Q: The target is a polymerase nucleotidyl transferase domain-containing protein from the Patescibacteria group.

Target sequence: MELEGLLNQLDELGLPKDQYAITSSGPLAVRGIRPAKDLDLVVSDNLWQELIGRYPVKDLGLCQSIQIGEIEILGNFKDGQLISSEQQITEADIINSHRYVNLDTIIKFKKLLSRDKDLADIKLIEEYLAKQ

Starting minibinder: SSPRMRRLEAELERLIEASVREGGESEELQRQAAALAKKIFGDDEELRKNFEKIHRNLLAATAAGDREAAAFALEQLRFNRQFLGYRQQ

Co-folded model of the target and the binder:
């Protein structure tokens, strides 16, 4: 599914755009760095509290998730976050009317995850940034 | 979180404490890390090997007195634990 189709699904949820940001692969896809198969969101605490009243919640240990079609929403970070969800949203890049977690933050998170696919993404992001 | 997840989180913290206290090459701590990775990630070899890699980096950094590298490895281990419950689904 193309990014525009995923964004249409996201917009159908009717979420307040100033209370969430697209993270993980979305920030790469919107810049043409590589495609995204799904959307991952971080949300404000207020939006999270509203969502847990409407959707089943999966416990991931130190955080929780809500899955709605191709969209995964992360919240309730029990030990906190390196960069809070509120800060990620506030510092997000606004591209075509959606907030995307900025690439510097994405690189920091992928360095912490350090899976082979995360390291490959860092390389792609760095190549993109070098050509700007 | 479930009682099982709380036990795994406690086991992780004990491994971290021992690794920082002892540091350096330790076959016993590496065996403990591999066993814990198997409990956490099961048959997901990529996640198990990634966890074991990060733990070896912590041991090496501690032995070298490299406080920045050790702190980063600790941050990585703690960041990655947030997926404990996800992999049990």
């Amino acid at each position: 599914m193309e990014l525009e189709g995923l964004l249409n699904q996201l917009d159908e949820l009717g979420l307040p755009k100033d209370q969430y940001a697209i993270t993980s692969s979305g920030p790469l896809a919107v810049r043409g760095i590589r495609p995204a198969k799904d959307l991952d969101l971080v949300v404000s605490d207020n939006l999270w509290q509203e969502l847990i009243g409407r959707y089943p919640v999966k416990d991931l240990g130190l955080c929780q998730s809500i899955q709605i079609g191709e969209i995964e929403i992360l919240g309730n970070f029990k030990d906190g976050q390196l960069i809070s969800s509120e800060q990620q949203i506030t510092e997000a890049d606004i591209i075509n009317s959606h907030r995307y977690v900025n690439l510097d933050t994405i690189i920091k998170f992928k360095k912490l995850l350090s899976r082979d696919k995360d390291l490959a993404d860092i390389k792609l992001i760095e190549e993109y940034l070098a050509k700007q | 979180s479930s009682p099982r997840m709380r036990r795994l989180e406690a086991e992780l913290e004990r491994l971290i404490e021992a690794s920082v206290r002892e540091g350096g090459e330790s076959e016993e701590l590496q065996r403990q890390a591999a066993a814990l990775a198997k409990k956490i990630f099961g048959d997901d070899e990529e996640l198990r090997k990634n966890f074991e890699k990060i733990h070896r980096n912590l041991l090496a950094a501690t032995a070298a007195g490299d406080r920045e590298a050790a702190a980063f490895a600790l941050e990585q281990l703690r960041f990655n634990r947030q997926f404990l419950g996800y992999r049990q689904q």

A: All structures and binding outcomes here are computed predictions, and none has been tested by experiment.

Q: Might changing the binder's Arg67 to Ala be expected to weaken binding?

A: No; binding should be similar. Position 67, in the binder's fourth helix, has no stable contact with the target as either arginine or alanine, so the long, charged side chain seems dispensable. The starting design remains the template, the best design so far and the basis for the next.

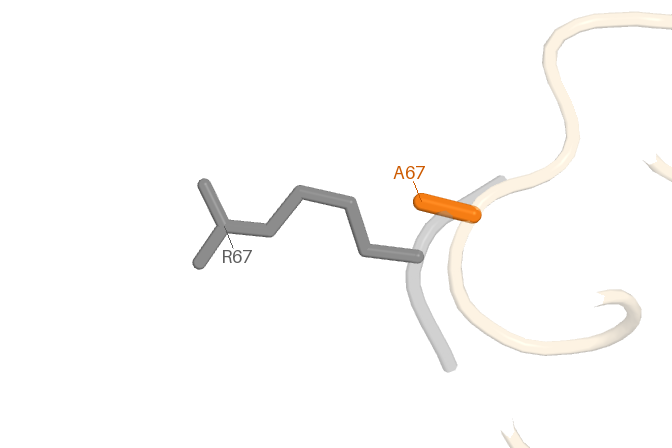
Binder Arg67 to Ala, with the old side chain gray and the new one orange; target residues are blue in close-ups, though none is near enough to appear here. In every panel, a dashed line is a polar contact in that particular model; the description keeps to bonds found in a majority of the models.

Q: Is the Gln76 to Met design better, worse or the same as the template?

A: Far worse, by prediction. From the binder's fourth helix, Gln76 hydrogen-bonds to the target's Lys111 backbone and to its Ser114, while resting against its Leu112. With methionine, no reliable binding arrangement emerges. Methionine is similar in length but lacks the amide, which suggests that those hydrogen bonds matter. Gln76 stays.

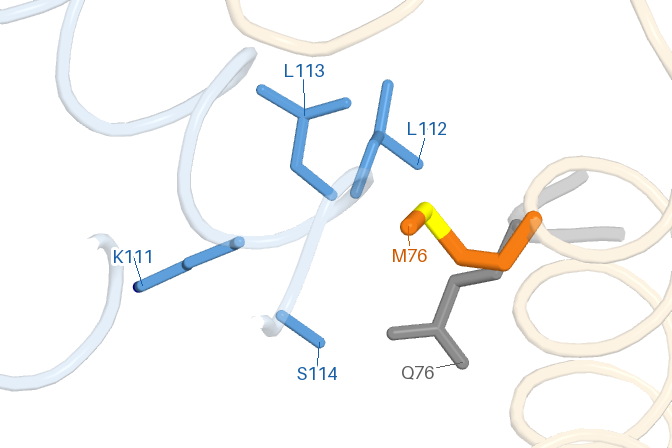
Binder Gln76 to Met, overlaid on the template's pose beside target Lys111, Leu112, Leu113 and Ser114.

Q: Should I expect Glu9 to Asp to leave binding intact, or change it?

A: Expect a change for the better. In the binder's first helix, Glu9 grazes target Gly61 and Leu62; the shorter aspartate keeps the charge and grazes only Leu62. The binder shifts, and its Phe83 meets target Phe77, while its Arg81 loses a salt bridge to target Asp79 and its Tyr86 leaves target Leu60. These exchanges do not clearly explain the gain. This design becomes the template.

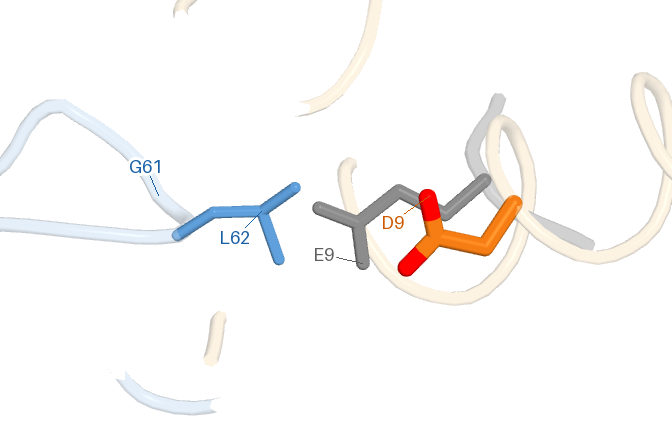
Binder Glu9 to Asp, near target Gly61 and Leu62.

Q: What is the expected outcome of combining Lys53 to Phe, Gln76 to Arg, Phe79 to Tyr and Asn80 to Ser?

A: Probably greatly diminished binding, with no dependable placement on the target. In the template, binder Lys53, Gln76 and Asn80 hydrogen-bond to the target backbone at Ser114, Lys111 and Leu112, respectively, and binder Phe79 lies against target Phe109, Leu112 and Leu113. Such bonds demand precise reach and geometry, which the replacements may spoil, but no single mutation can be blamed. None is kept.

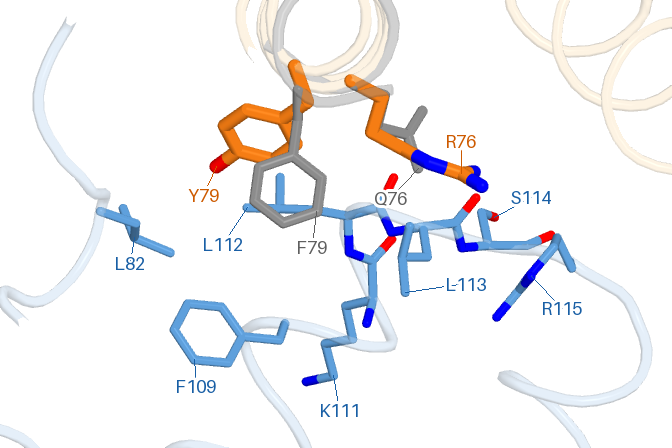
Binder Phe79 to Tyr and Gln76 to Arg, overlaid on the template's pose near target Phe109 and Lys111 through Arg115.

Q: True or false: Phe79 to Pro would boost affinity.

A: False; predicted affinity falls sharply, and the binder has no convincing pose. Proline removes the ring covering target Phe109, Leu112 and Leu113. It also lacks the backbone hydrogen needed within a helix, so lost hydrophobic contact and a distorted fourth helix are both plausible causes. Phe79 stays.

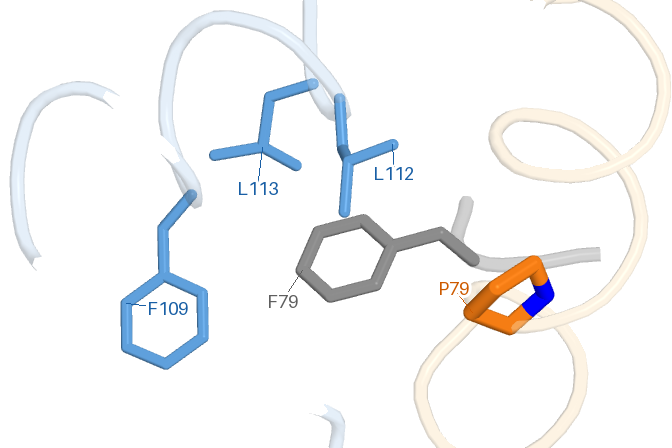
Binder Phe79 to Pro, overlaid on the template's pose against target Phe109, Leu112 and Leu113.

Q: What is the net effect of giving the template Arg14 to Ala, Glu28 to Ala, Arg67 to Ala and Tyr86 to Gly?

A: A large net gain in predicted binding. Binder positions 14, 28 and 67 make no lasting target contact before or after. Tyr86, late in the fourth helix, rests on target Leu113, whereas glycine there just brushes target Leu60.

The binder resettles, bringing its Phe83 onto target Leu62 and Leu74 and its Leu47 onto target Arg115. In exchange, binder Met5, Phe79 and Asn80 give up packing against target Gly61, Phe109 and Leu113, respectively. Removing the bulky tyrosine may permit a better fit, though its effect is not isolated. All four mutations join Asp9 in the new template.

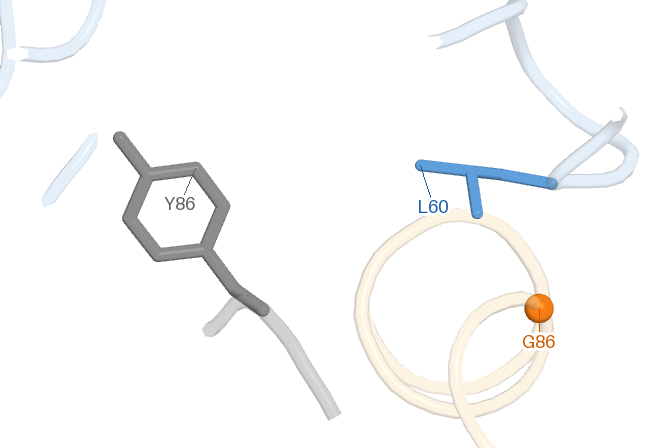
Binder Tyr86 to Gly near target Leu60, with the previous binder overlaid on the new pose.

Q: Might the Gly86 to Arg design be expected to bind more poorly?

A: Yes, much poorer binding is expected. Where glycine only skims target Leu60, arginine lies against target Leu60 and Leu74 and forms a salt bridge with target Glu72. But the binder moves, taking its Phe83 off target Leu62 and Leu74 and its Leu47 off target Arg115. The new contacts apparently fail to repay the packing they displace. Gly86 stays.

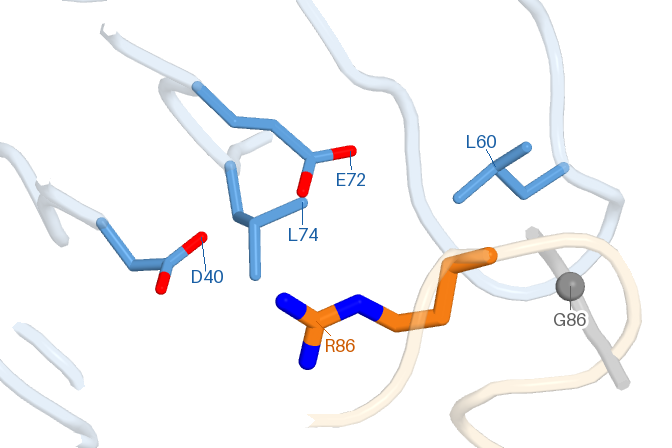
Binder Gly86 to Arg near target Asp40, Leu60, Glu72 and Leu74, with the template overlaid on the new pose.

Q: Is a design with Ser1 to Tyr, Lys53 to Ile, Ile54 to Phe and Phe83 to Leu better, worse or the same?

A: Much worse in the predictions, which settle on no trustworthy complex. In the template, binder Ser1 lightly touches target Lys78, as binder Ile54 does target Leu113 and Ser114. Isoleucine at 53 cannot reproduce lysine's hydrogen bond to the target's Ser114 backbone, and leucine at 83 offers less surface to target Leu62 and Leu74. Any of the four could contribute, and none is kept.

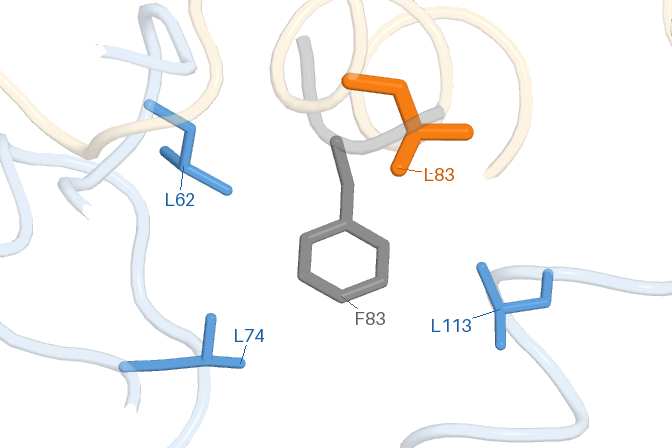
Binder Phe83 to Leu, overlaid on the template's pose near target Leu62, Leu74 and Leu113.

Q: Should I expect Leu84 to Tyr to leave binding intact, or change it?

A: Expect a change for the worse. Both side chains reach from the fourth helix to target Leu113 and Arg115, and tyrosine adds a hydrogen bond to that arginine. Binder Glu46 gains a salt bridge to target Lys117, but binder Leu47 loses its hold on target Arg115. The contacts leave the decline largely unexplained; leucine may simply fit better. It stays.

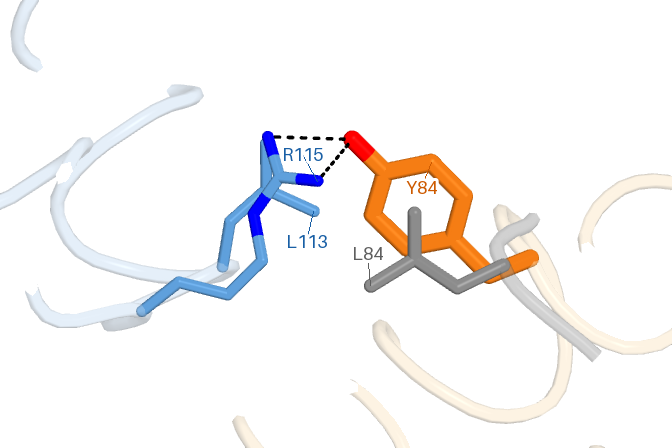
Binder Leu84 to Tyr, beside target Leu113 and Arg115.

Q: What is the expected binding outcome of Gly86 to Phe?

A: Probably much weaker binding. Glycine's faint contact with target Leu60 disappears, and the ring finds no steady partner. The pose shifts, and despite some new contacts, binder Leu47, Asn80 and Phe83 lose target Arg115, the Leu113 backbone and Leu74, respectively. With arginine also faring poorly, bulk at 86 seems to disturb how the binder sits. Glycine is retained.

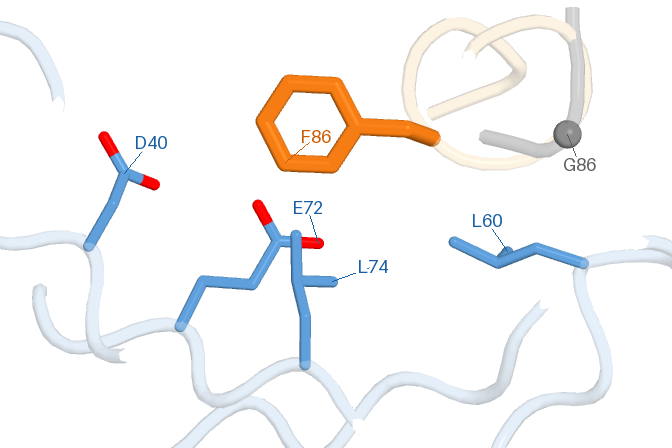
Binder Gly86 to Phe near target Asp40, Leu60, Glu72 and Leu74, with the template overlaid on the new pose.

Q: True or false: Lys38 to Glu would raise affinity.

A: False; computed affinity drops steeply. Neither residue at this second-helix position holds a target contact. Yet binder Asn80 loses its bonds to the target backbone at Leu112 and Leu113, and binder Phe83 leaves target Leu62, while binder Gln76 and Gly85 gain hydrogen bonds to target Ser114 and Leu60. The charge reversal may act indirectly, by a route the contacts do not reveal. Lys38 stays.

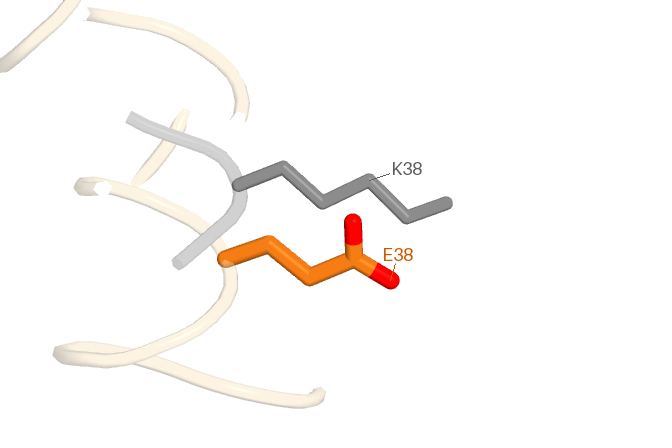
Binder Lys38 to Glu, with no target residue close enough to show.

Q: What is the net effect of Leu47 to Asp, Phe79 to Met, Gly86 to Lys and Gln89 to Thr together?

A: A large net loss in modelled binding. Binder Asp47 only grazes target Arg115, and Thr89 drops a faint contact with target Lys58. Binder Met79 keeps target Leu112 and Leu113 but trades Leu62 for Phe109, and binder Lys86 rests on target Leu60 and pairs with Glu72. Despite gains elsewhere, binder Asn80 loses its bonds to the target backbone and binder Phe83 leaves target Leu62. Those losses may be decisive, but cannot be assigned to one mutation. The template stands.

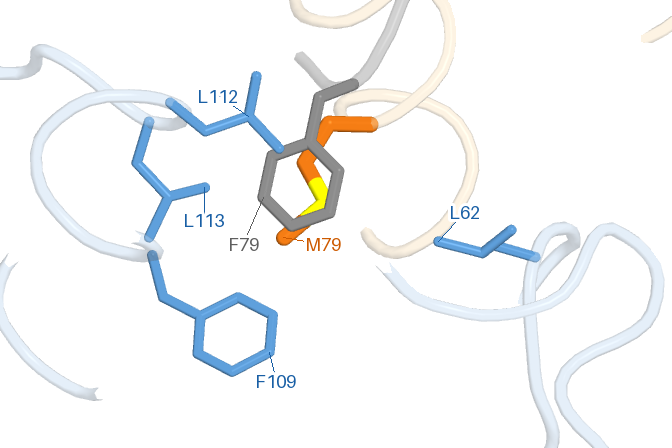
Binder Phe79 to Met, among target Leu62, Phe109, Leu112 and Leu113.

Q: Might the Arg87 to Asn design be expected to bind more poorly?

A: Yes, far poorer binding is expected. Arg87, late in the binder's fourth helix, lies along target Leu60 and forms a salt bridge with target Glu72. Short, neutral asparagine does neither, and the binder shifts, pulling its Phe83 from target Leu62 and Leu74. Arginine's reach and charge probably secure this end of the helix. It stays.

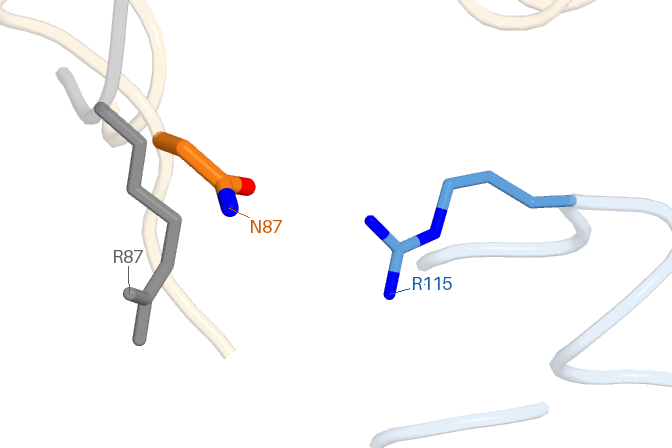
Binder Arg87 to Asn and target Arg115, with the template overlaid on the new pose.

Q: Is Gln82 to Glu better, worse or the same as the template?

A: About the same, by prediction. Either residue at this fourth-helix position leans on target Leu62. Their shapes are nearly identical, so the contact seems indifferent to the added charge. The template keeps Gln82.

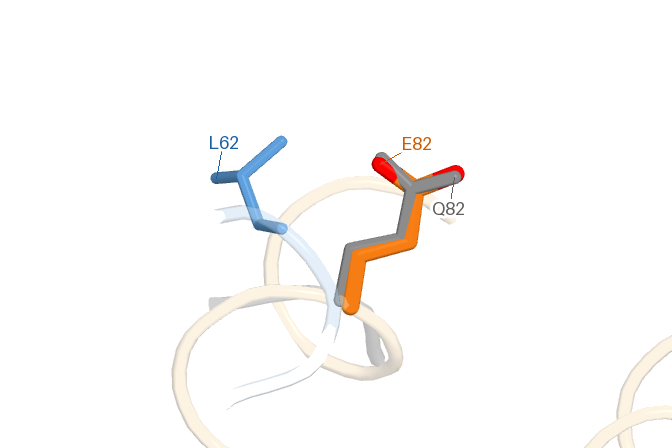
Binder Gln82 to Glu, beside target Leu62.

Q: Should I expect Gln76 to Met, Gln82 to Asn, Arg87 to Lys and Gln89 to Asp to leave binding intact, or change it?

A: Expect a large change for the worse, with no credible bound pose. Methionine cannot replace binder Gln76's bond to the target's Lys111 backbone, and it fares badly alone in the starting design, making it a likely contributor. The other mutations alter residues that meet target Leu62, Leu60, Glu72 and, faintly, Lys58, so they may share responsibility. None is kept.

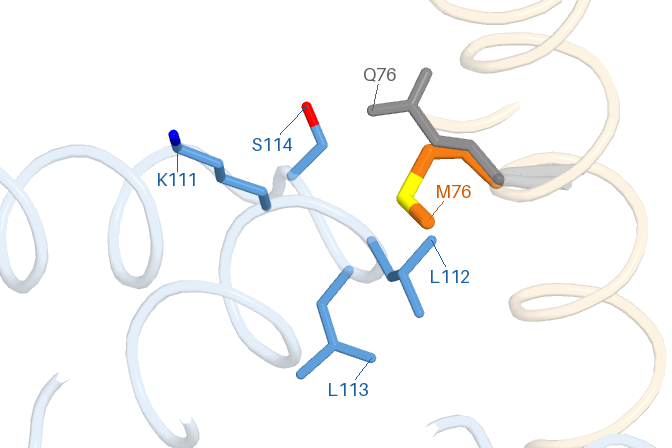
Binder Gln76 to Met, overlaid on the template's pose along target Lys111 through Ser114.

Q: What is the expected outcome of Phe72 to Tyr, Gln76 to Pro, Gln82 to Glu and Arg87 to Met?

A: Probably severely diminished binding; the binder cannot be placed reliably. In the template, its Phe72 and Gln76 both engage target Lys111 and Leu112. Proline removes the glutamine's hydrogen bond and may bend the helix, while methionine cannot pair with target Glu72. Binder Glu82 is tolerated alone, and the effect of Tyr72 is unknown. The template is unchanged.

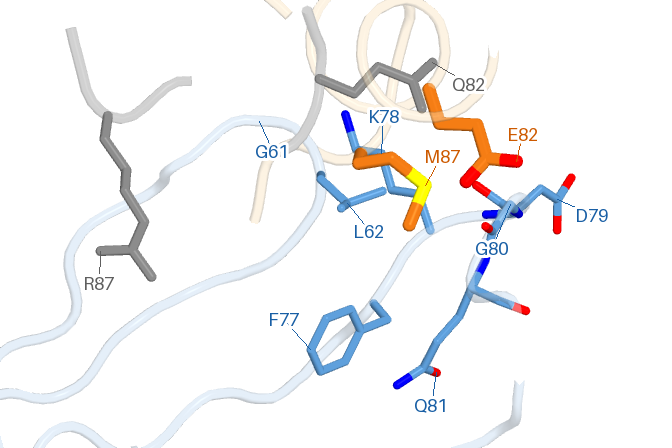
Binder Arg87 to Met and Gln82 to Glu, overlaid on the template's pose with target Gly61, Leu62 and Phe77 through Gln81.

Q: True or false: Asn50 to Lys would boost affinity.

A: False; predicted affinity goes far down. From the binder's third helix, Asn50 hydrogen-bonds to the target's Leu113 backbone and nestles against its Arg115. The lysine design has no well-defined pose. Lysine may be too long for that bond, and its positive charge may be unwelcome beside the arginine. Asn50 stays.

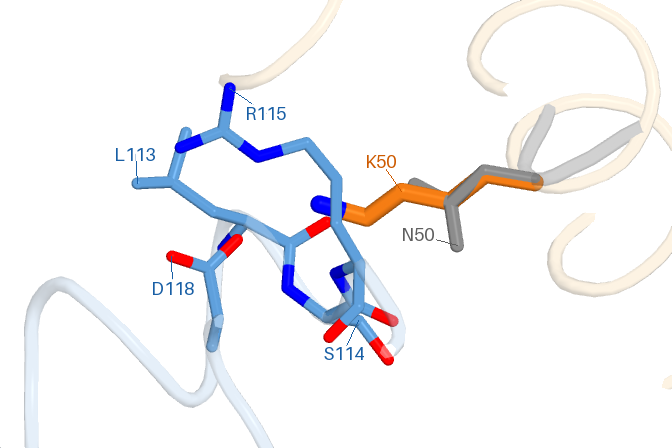
Binder Asn50 to Lys, overlaid on the template's pose near target Leu113, Ser114, Arg115 and Asp118.

Q: What is the net effect of Ser1 to Lys, Gln76 to Glu, Phe79 to Met and Gly86 to Pro?

A: A net loss in predicted binding. The binder takes a different pose, with none of the new residues in steady contact. Position 76 leaves target Lys111 and Leu112, position 79 leaves target Leu62, Leu112 and Leu113, and positions 1 and 86 no longer brush target Lys78 and Leu60. So broad a rearrangement says little about any one mutation. None is kept.

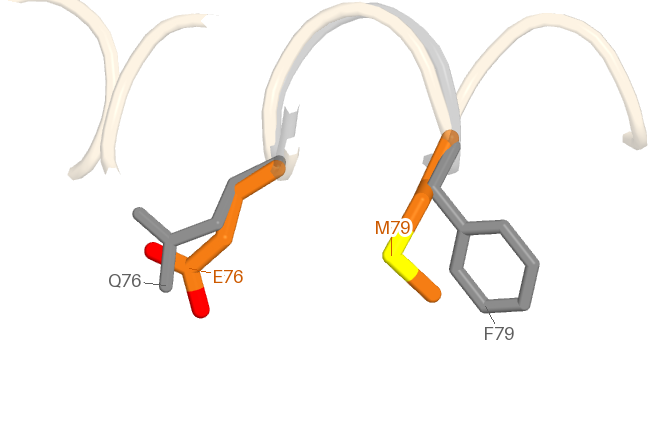
Binder Phe79 to Met and Gln76 to Glu, with the template overlaid on the new pose and no target residue near enough to draw.

Q: Might Leu47 to Asp alone be expected to weaken binding?

A: No; binding should be similar. In the binder's third helix, leucine rests on target Arg115, which aspartate scarcely reaches despite its opposite charge. Binder Phe83 loses target Leu74, but binder Glu46 gains a salt bridge to target Lys117 and binder Gln76 a hydrogen bond to target Ser114, perhaps compensating. Leu47 stays.

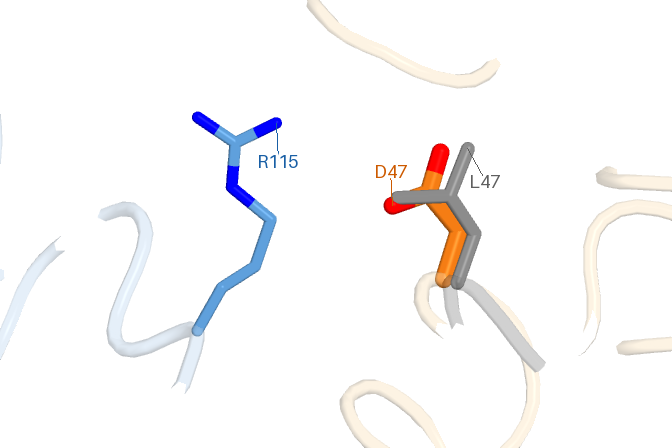
Binder Leu47 to Asp, beside target Arg115.

Q: Which design is best overall?

A: The one carrying Glu9 to Asp, Arg14 to Ala, Glu28 to Ala, Arg67 to Ala and Tyr86 to Gly. It is predicted to bind far better than the starting design, with a confidently modelled interface.

Final sequence: SSPRMRRLDAELEALIEASVREGGESEALQRQAAALAKKIFGDDEELRKNFEKIHRNLLAATAAGDAEAAAFALEQLRFNRQFLGGRQQ

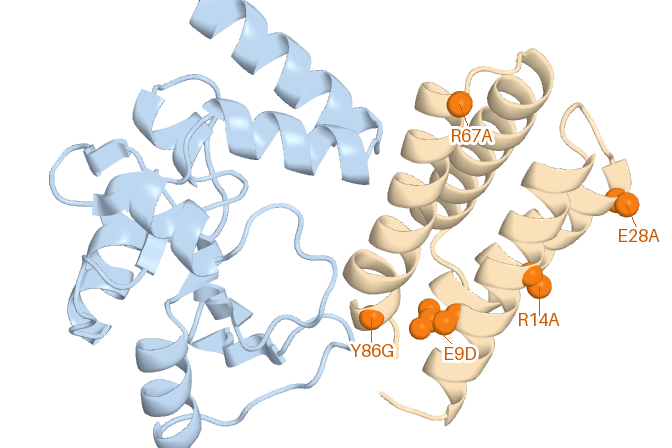
The whole final complex, with the target pale blue, the binder pale orange and side chains that differ from the start as orange spheres.

Q: What does this target want from a binder?

A: The predictions favor a hydrophobic helix face laid across the target's leucines. Binder Phe72 covers target Lys111 and Leu112, Phe79 covers target Leu62, Leu112 and Leu113, Phe83 covers target Leu62 and Leu74, and Leu84 meets target Leu113 and Arg115.

They also favor hydrogen-bond donors of suitable length, binder Asn50, Lys53, Gln76 and Asn80, along the target backbone from Lys111 to Ser114. Single mutations support this most directly at 50 and 76. Near the helix end, they prefer glycine at binder position 86 and a long, positive arginine at 87 to reach target Leu60 and Glu72. Binder positions 47, 67 and 82 tolerate the replacements tried.

They disfavor proline within the binding helix, bulk at binder position 86, tyrosine at 84 and charge reversal at 38. An added salt bridge or hydrogen bond does not ensure better predicted binding, especially when binder Asn80 or Phe83 loses its contacts along the way.